A binder for this site on RecX, a regulatory protein from an unclassified gammaproteobacterium, has to satisfy several kinds of chemistry at once. The surface is mostly helical, and it mixes arginines and acidic side chains with leucines, a tyrosine and exposed backbone. Covering nonpolar atoms is generally favorable, but covering polar ones strips away their water, a cost that new hydrogen bonds or salt bridges must repay.

The target sequence is: MLRQAALSLLAQREQSEGELLRKLGRRFPGFDSLKAEVIAQLQSDGLQSDVRLAESYVRYRSQRGQGPNKIRNELSQKGVASSLITESLNDESIDWVALARFVVEKRFGESLVSSDLEPKERARRSRFLQQRGFHYEHISAAL

The binder is a nanobody, which starts as: EVQLVESGGGVVQPGGSLRLSCVASRIDFSFNRMAWYRQTPGNQRDWLATITSDGNTIYADSVKGRFTVSRDNAKNTVYLQMNSLRPEDTALYYCRDALFDYWGQGTLVTVSS

Predicted structure:
Amino acid sequence: MLRQAALSLLAQREQSEGELLRKLGRRFPGFDSLKAEVIAQLQSDGLQSDVRLAESYVRYRSQRGQGPNKIRNELSQKGVASSLITESLNDESIDWVALARFVVEKRFGESLVSSDLEPKERARRSRFLQQRGFHYEHISAAL
Amino acid sequence: EVQLVESGGGVVQPGGSLRLSCVASRIDFSFNRMAWYRQTPGNQRDWLATITSDGNTIYADSVKGRFTVSRDNAKNTVYLQMNSLRPEDTALYYCRDALFDYWGQGTLVTVSS
């Protein structure tokens, strides 16, 4: 029952250890040592991996226009180790400057000449990108 | 446009084998979780097997021991080897990119004498 439920969740998508514990806890109150044992077996079998979860989460969220600060906070809330989060966010296939540029153009329409933006408009766009979780250096380079 | 194209379906006798292929275009799925489903007329799609990006597999109880999922990331291809086929395995078979939720159009497998 417990192992089967965990496998069903993992079949659908990657799950962090913390997510899996939380979902199993809601369905099967109690049995904490058995839950830990089941998850450890799944990790040993390579069926649960925080590494794969972090990698896929970064890819999915960045494609949805979220910046690295926001993704870091979300992965931290899932219990993913900080060093692993940092490694996942440094994925060379993700161009955060280009993503920030795309996101701001989609929100505010086709850009005027970027070097000629009025200071108030530049500040407005900068705040928007900060809310999306982009770092200052990415925002500065995108605008 | 992303496309998943299944192939390898056909008619086979009970106890026989088939190998299905699913080729992805316009997407590199080497980091994506991939899955196989099947559907009979008038019913929901049933999950069969999942393969992680690094090759670990999960199977539904109904196919465990008979079906094997594998992948060749260099060819953007995922496979389903189906052995010891039964009449109840007759269905339209789909592959799915579970990360971005893309589906193929399916390939028909018929198991009958």
């Amino acid at each position: 029952m417990l192992r089967q439920a965990a496998l069903s969740l993992l079949a659908q998508r990657e799950q962090s250890e913390g997510e899996l514990l939380r979902k199993l806890g809601r369905r099967f109150p109690g049995f904490d040592s058995l839950k830990a044992e089941v998850i450890a077996q799944l990790q040993s079998d390579g069926l649960q991996s925080d590494v794969r979860l972090a990698e896929s989460y970064v890819r999915y969220r960045s494609q949805r226009g979220q910046g690295p600060n926001k993704i870091r906070n979300e992965l931290s809330q899932k219990g993913v180790a900080s060093s692993l989060i940092t490694e996942s966010l440094n994925d060379e296939s993700i161009d955060w400057v280009a993503l920030a540029r795309f996101v701001v153009e989609k929100r505010f329409g086709e850009s005027l000449v970027s070097s000629d933006l009025e200071p108030k408009e530049r500040a407005r766009r900068s705040r928007f990108l900060q809310q999306r979780g982009f770092h200052y250096e990415h925002i500065s380079a995108a605008l | 446009e992303v496309q998943l194209v299944e192939s390898g379906g056909g008619v086979v006798q009970p106890g026989g084998s088939l190998r299905l292929s699913c080729v992805a275009s316009r997407i590199d799925f080497s980091f994506n979780r991939m899955a196989w489903y099947r559907q009979t007329p008038g019913n929901q799609r049933d999950w069969l097997a999942t393969i992680t990006s690094d090759g670990n597999t999960i199977y539904a109880d109904s196919v465990k021991g008979r079906f094997t999922v594998s992948r060749d990331n260099a060819k953007n291809t995922v496979y389903l080897q189906m052995n010891s086929l039964r009449p109840e395995d007759t269905a339209l078979y789909y592959c799915r990119d579970a990360l971005f939720d893309y589906w193929g159009q399916g390939t028909l497998v018929t198991v009958s004498s």

Numbering runs sequentially along each chain and follows no antibody scheme. All structures and effects on binding here are computed, so they are plausible estimates and have not been measured.

At the outset, the binder's CDR1 loop places F31 against target R59 and R33 beside target E14. CDR2 meets target R52 and a nonpolar patch around target L10 and L47, while CDR3 reaches target S56 and Q63. Every mutation is in the binder, and each variant is compared with the parent, the best design up to that point.

L99S, in CDR3, is expected to leave affinity about the same. The leucine rests against target S56, whereas serine only grazes target S56 and Y60, and binder I58 loses contact with target A11. The leucine's bulk apparently contributes little beside these polar residues. The starting design remains the parent.

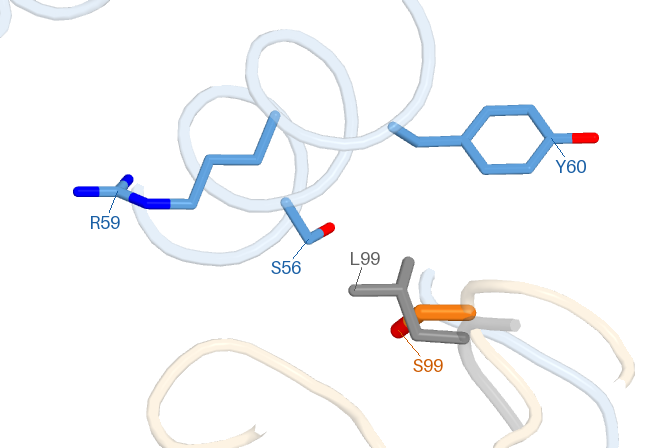
L99S near target S56, R59 and Y60, with the old side chain in gray, the new one in orange and target residues in blue. Each close-up shows one of several predicted models, with close polar atoms joined by dashes; the description keeps to bonds found in a majority of the models.

Together, L99N and F100G are expected to enhance affinity. Binder L99 gives up its packing against target S56, and F100 its packing against target Q63. Their replacements make only light contact, N99 with target S56 and Y60, and G100 with target Y60 and R64. These contacts do not explain the gain, though the loop may settle more easily against a polar helix. Neither mutation can be credited alone, and both are carried forward.

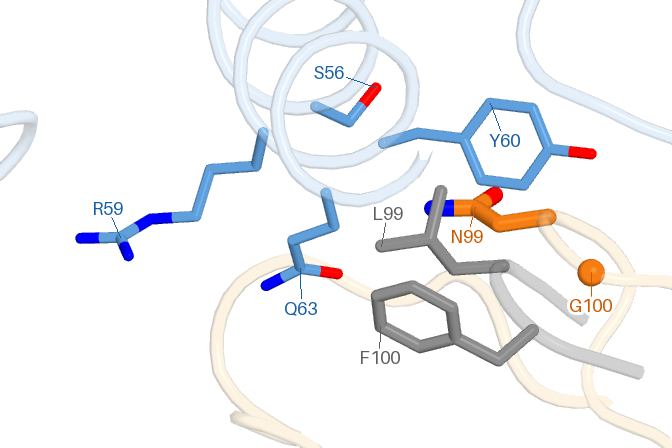
L99N and F100G with target S56, R59, Y60 and Q63.

A98Q, also in CDR3, is expected to enhance affinity. Alanine just brushes target Q12, but glutamine reaches far enough to hydrogen-bond to the backbone of target A11 and Q12. An amide suits exposed backbone because it can both donate and accept hydrogen bonds. This seems to outweigh the loss of packing between binder T50 and target A11, and Q98 joins the parent.

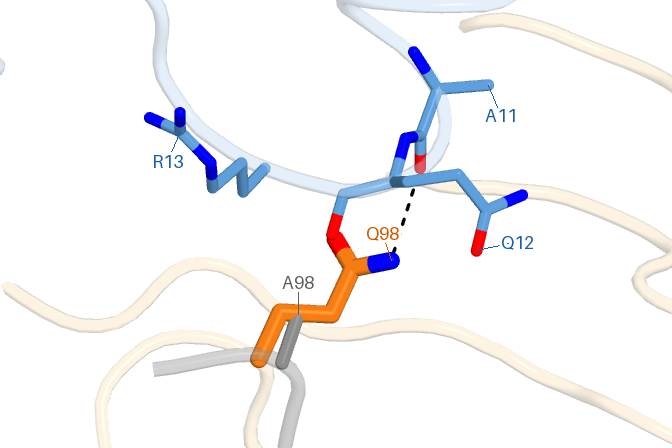
A98Q with target A11, Q12 and R13.

In CDR1, F31S is expected to reduce affinity. In the parent, the phenyl ring lies against target E55 and R59, whose long side chains offer nonpolar surface behind their charged tips. Serine makes only glancing contact with target S56, R59 and Y60. A new hydrogen bond from binder N32 to target Y60 apparently cannot replace the ring, so F31 stays.

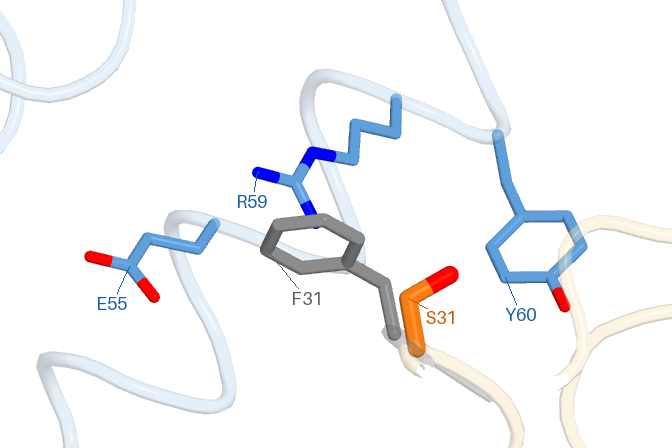
F31S with target E55, R59 and Y60.

With R96F, no appreciable change in affinity is expected. Neither side chain at this CDR3 position keeps a stable contact with the target, which probably explains why trading a charge for a ring matters so little. The parent is unchanged.

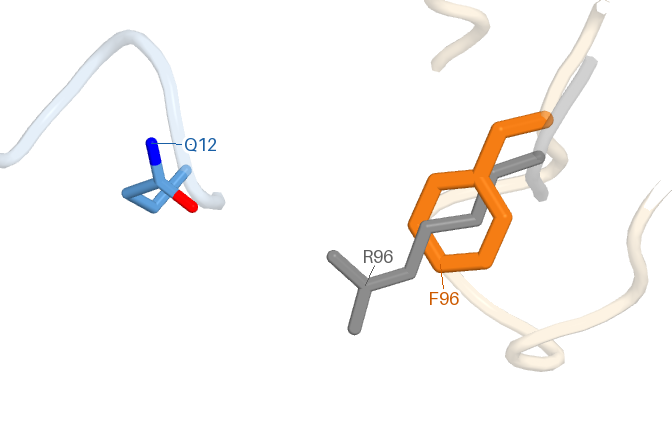
R96F and target Q12.

The pair S53R and Y102F is also expected to leave affinity much as it is. In CDR2, S53 hardly reaches target R52, while arginine lies along it and forms a salt bridge with target E55. In CDR3, removing the hydroxyl of Y102 removes its hydrogen bond to target R64. Binder N56 also shifts its hydrogen bond from the backbone of target G46 to that of D45, and binder I58 picks up target L7. Gains and losses may cancel, or all may be minor. Neither mutation is kept.

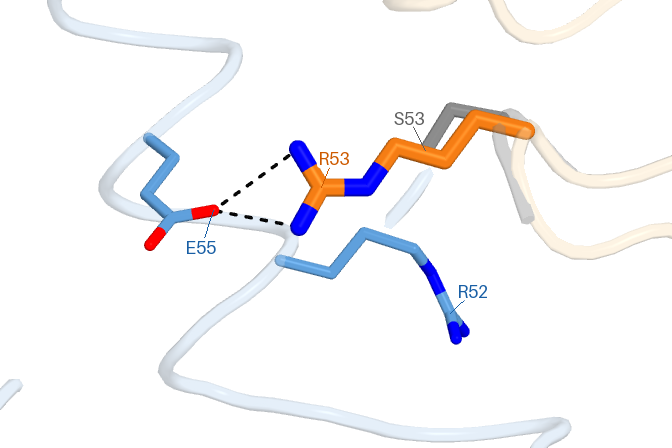
S53R with target R52 and E55.

For D97W, in CDR3, the expectation is reduced affinity. The aspartate has no lasting target contact in this parent, and tryptophan adds packing against target Y60, so the contacts alone do not explain the result. The large ring may disturb the loop, or the aspartate may help to shape it. D97 is retained.

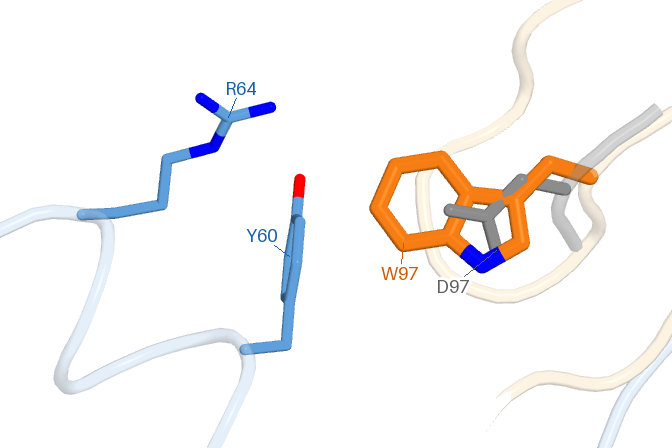
D97W with target Y60 and R64.

F31Y is expected to have little effect on affinity. Tyrosine preserves the ring's contacts with target E55 and R59 and extends them to target S56. Set beside F31S, this suggests that the ring does the useful work and the hydroxyl is merely tolerated. The parent keeps phenylalanine.

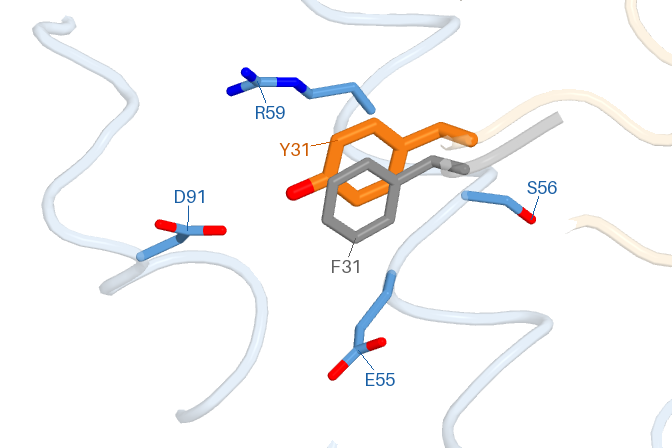
F31Y with target E55, S56, R59 and D91.

I58G, in CDR2, is expected to reduce affinity sharply. Isoleucine covers the nonpolar patch of target L10, A11 and L47, while glycine retains only a trace of contact with L47. Binder T50 and Q98 lose their hydrogen bonds to the backbone of target A11, and the parent's salt bridge between binder D28 and target R59 breaks. New contacts from binder R33 to target L10 and L47, and from binder W47 to target L7, do not compensate. The isoleucine probably both buries nonpolar surface and holds its neighbors in register, and it stays.

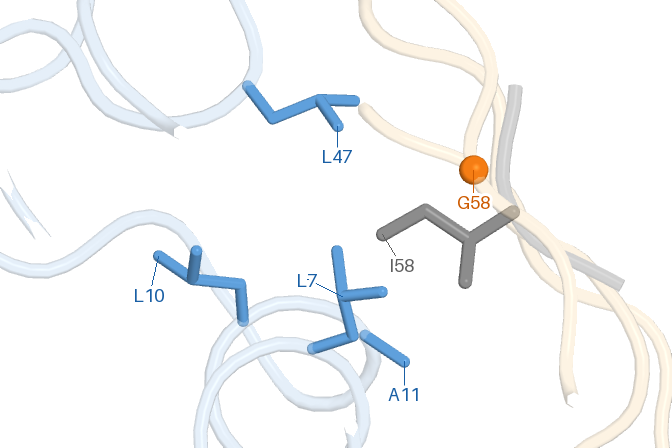
I58G with target L7, L10, A11 and L47.

Combining F31G with Y102F is expected to reduce affinity. Binder position 31 trades its packing against target E55 and R59 for a hydrogen bond from its own backbone to R59, and position 102 again loses its bond to target R64. The two effects are not separated here, but the other variants at position 31 make the missing ring a likely contributor. Both mutations are dropped.

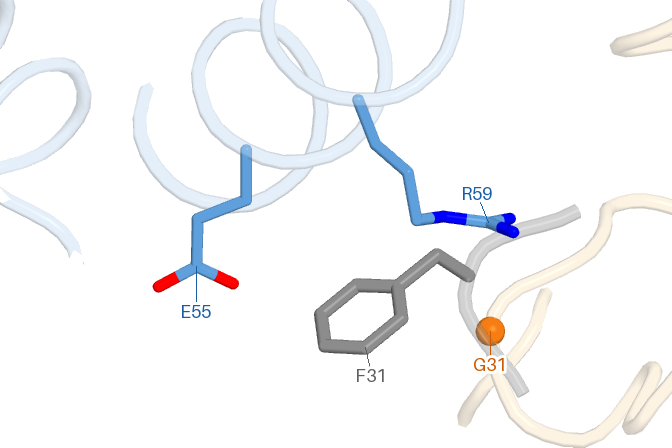
F31G with target E55 and R59.

Reduced affinity is expected from D54N, in CDR2. Asparagine has nearly the shape of aspartate but no charge, so the salt bridge with target R52 becomes an ordinary hydrogen bond. Binder N32 and D97 gain hydrogen bonds to target Y60 without making up the difference. The negative charge itself seems to matter, and D54 remains.

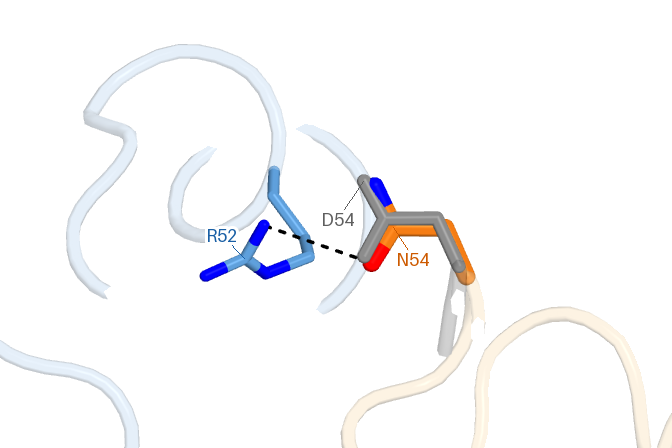
D54N and target R52.

R33K, in CDR1, is expected to reduce affinity as well. Arginine hydrogen-bonds to the backbone of target L10, lies against target R13 and E14, and forms a salt bridge with E14, despite sitting near the like charge of target R52. Lysine keeps these attractions, adds a bond to the backbone of target R13 and avoids the close approach to R52. Elsewhere, binder T50 regains packing with target A11, and binder D28 loses its bridge to target R59. The local contacts offer no clear explanation, although arginine's broad, flat tip may fit better. R33 is kept.

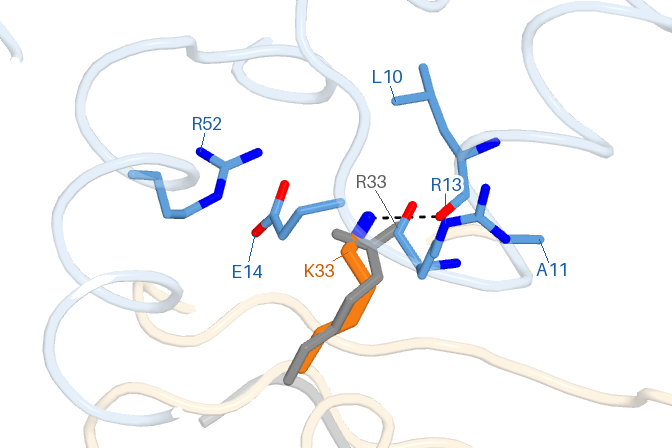
R33K with target L10, A11, R13, E14 and R52.

N99D with Y102I is expected to cause a large reduction in affinity. Binder N99, which in this parent rests against target Y60, gives way to an aspartate that hydrogen-bonds to target S56. Isoleucine cannot reproduce the bond from binder Y102 to target R64, and the bridge from binder D28 to target R59 is lost too. Partly burying a charge could be costly, as could losing the aromatic ring at 102, and this variant cannot distinguish the two. The parent stands.

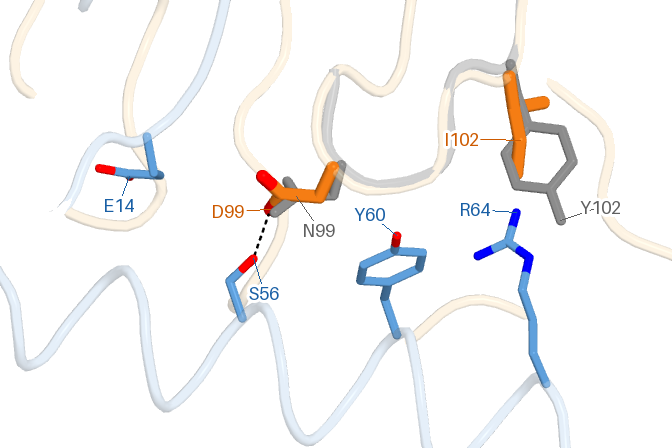
N99D and Y102I with target E14, S56, Y60 and R64.

R33V is expected to reduce affinity greatly. The prediction no longer settles on a reliable binding arrangement, so no new contacts can be described. Valine is short and nonpolar, and can supply neither arginine's salt bridge with target E14 nor its hydrogen bond to the backbone of target L10. That loss is the likely cause, and the mutation is discarded.

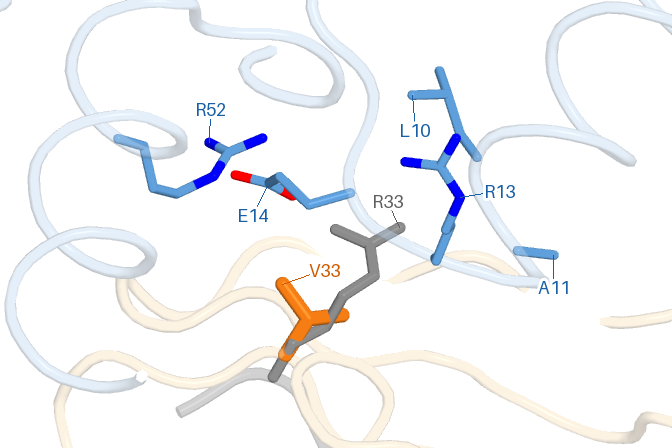
R33V with target L10, A11, R13, E14 and R52.

When R96H and G100E are made together, affinity is expected to fall. Binder position 96 stays clear of the target. Glycine 100, whose backbone hydrogen-bonds to target R64 in this parent, becomes a glutamate that leans on target Y60 and forms a salt bridge with R64, while binder D28 loses its bridge to target R59. The indifference to R96F casts some suspicion on the glutamate, but does not clear the histidine. Neither is carried forward.

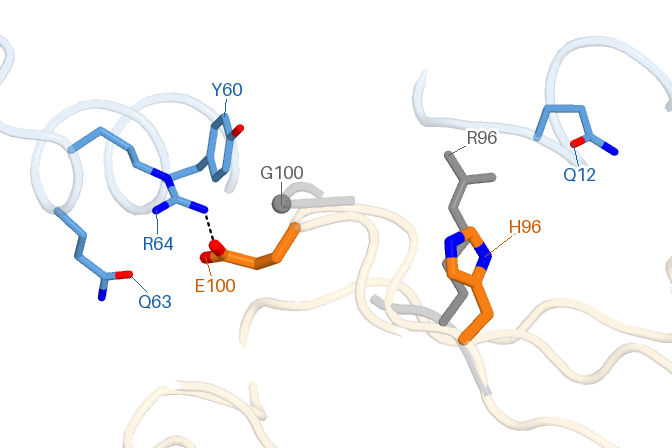
G100E and R96H with target Q12, Y60, Q63 and R64.

T57A with G100Y is expected to leave affinity roughly unchanged. Both side chains at CDR2 position 57 only skim target L47. Tyrosine 100 replaces the backbone bond to target R64 with packing against target Y60 and a hydrogen bond to target Q63. Position 100 can therefore hold a large residue, at least in this pairing. Binder D28 again loses target R59, so that loss alone probably does not account for the drops seen with it. The parent is retained.

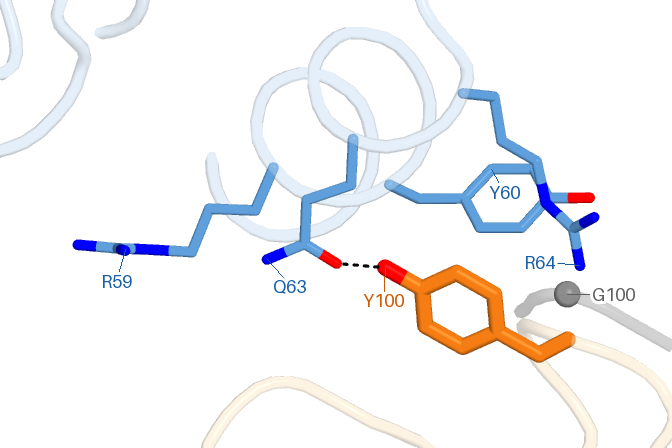
G100Y with target R59, Y60, Q63 and R64.

A steep reduction in affinity is expected for R33Y with D54E. No dependable arrangement of the complex emerges. Tyrosine removes the positive charge facing target E14, while glutamate keeps the negative charge for target R52 but lengthens its reach. The other variants at position 33 suggest that losing arginine could suffice, leaving the effect of D54E unknown. Neither mutation is kept.

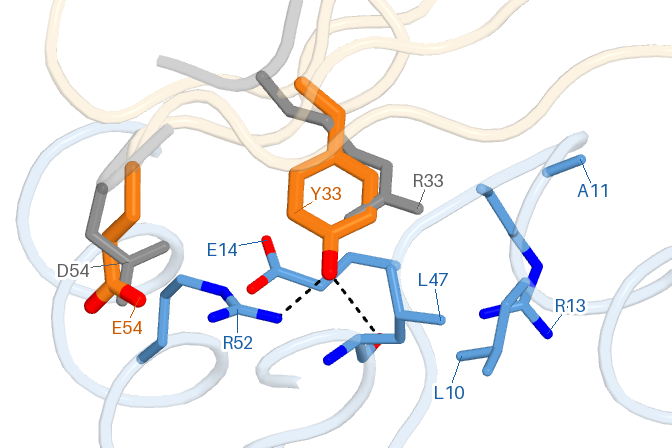
R33Y and D54E with target L10, A11, R13, E14, L47 and R52.

N32S, in CDR1, is expected to enhance affinity substantially. Asparagine has no persistent target contact in the parent, and serine only brushes target Y60. The larger change is at binder D97, which now both hydrogen-bonds to target Y60 and packs against it. The smaller side chain may make room for CDR3 to close around that tyrosine. The hydrogen bond is probably not the whole reason, since it also appears with D54N. This variant becomes the parent.

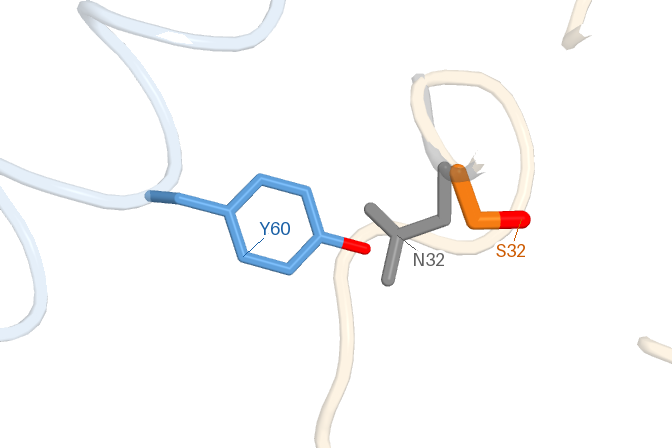
N32S and target Y60.

The best design overall carries N32S, A98Q, L99N and F100G. Its modelled interface is confident, and its expected affinity is far higher than that of the starting design.

Its sequence is: EVQLVESGGGVVQPGGSLRLSCVASRIDFSFSRMAWYRQTPGNQRDWLATITSDGNTIYADSVKGRFTVSRDNAKNTVYLQMNSLRPEDTALYYCRDQNGDYWGQGTLVTVSS

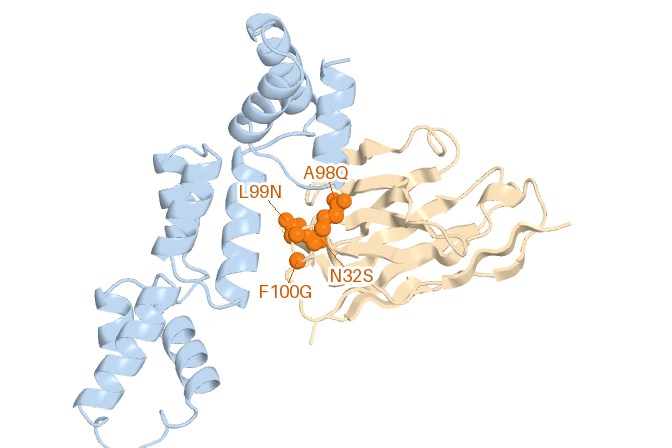
The whole final complex, with the target in pale blue, the binder in pale orange and the side chains that differ from the start as orange spheres.

For this target, the predictions favor a binder with arginine at 33, facing target E14 and the backbone of L10, and aspartate at 54, facing target R52. They favor a substantial nonpolar side chain, here isoleucine, at binder 58 over target L10 and L47, and an aromatic ring at binder 31 against target E55 and R59. Glutamine at binder 98 supplies hydrogen bonds to the backbone of target A11 and Q12.

Around target Y60 and R64, the favored binder has a small serine at 32, aspartate at 97, and asparagine and glycine at 99 and 100, the last two supported only as a pair. Binder Y102 bonds to target R64, though its separate value is unresolved. Binder positions 53, 57 and 96 appear more permissive.

The predictions argue against replacing binder R33, even with lysine, neutralizing D54, stripping the side chain from 31 or 58, or putting tryptophan at 97. Acidic residues at binder 99 and 100 also warrant caution, although each appears only alongside another mutation.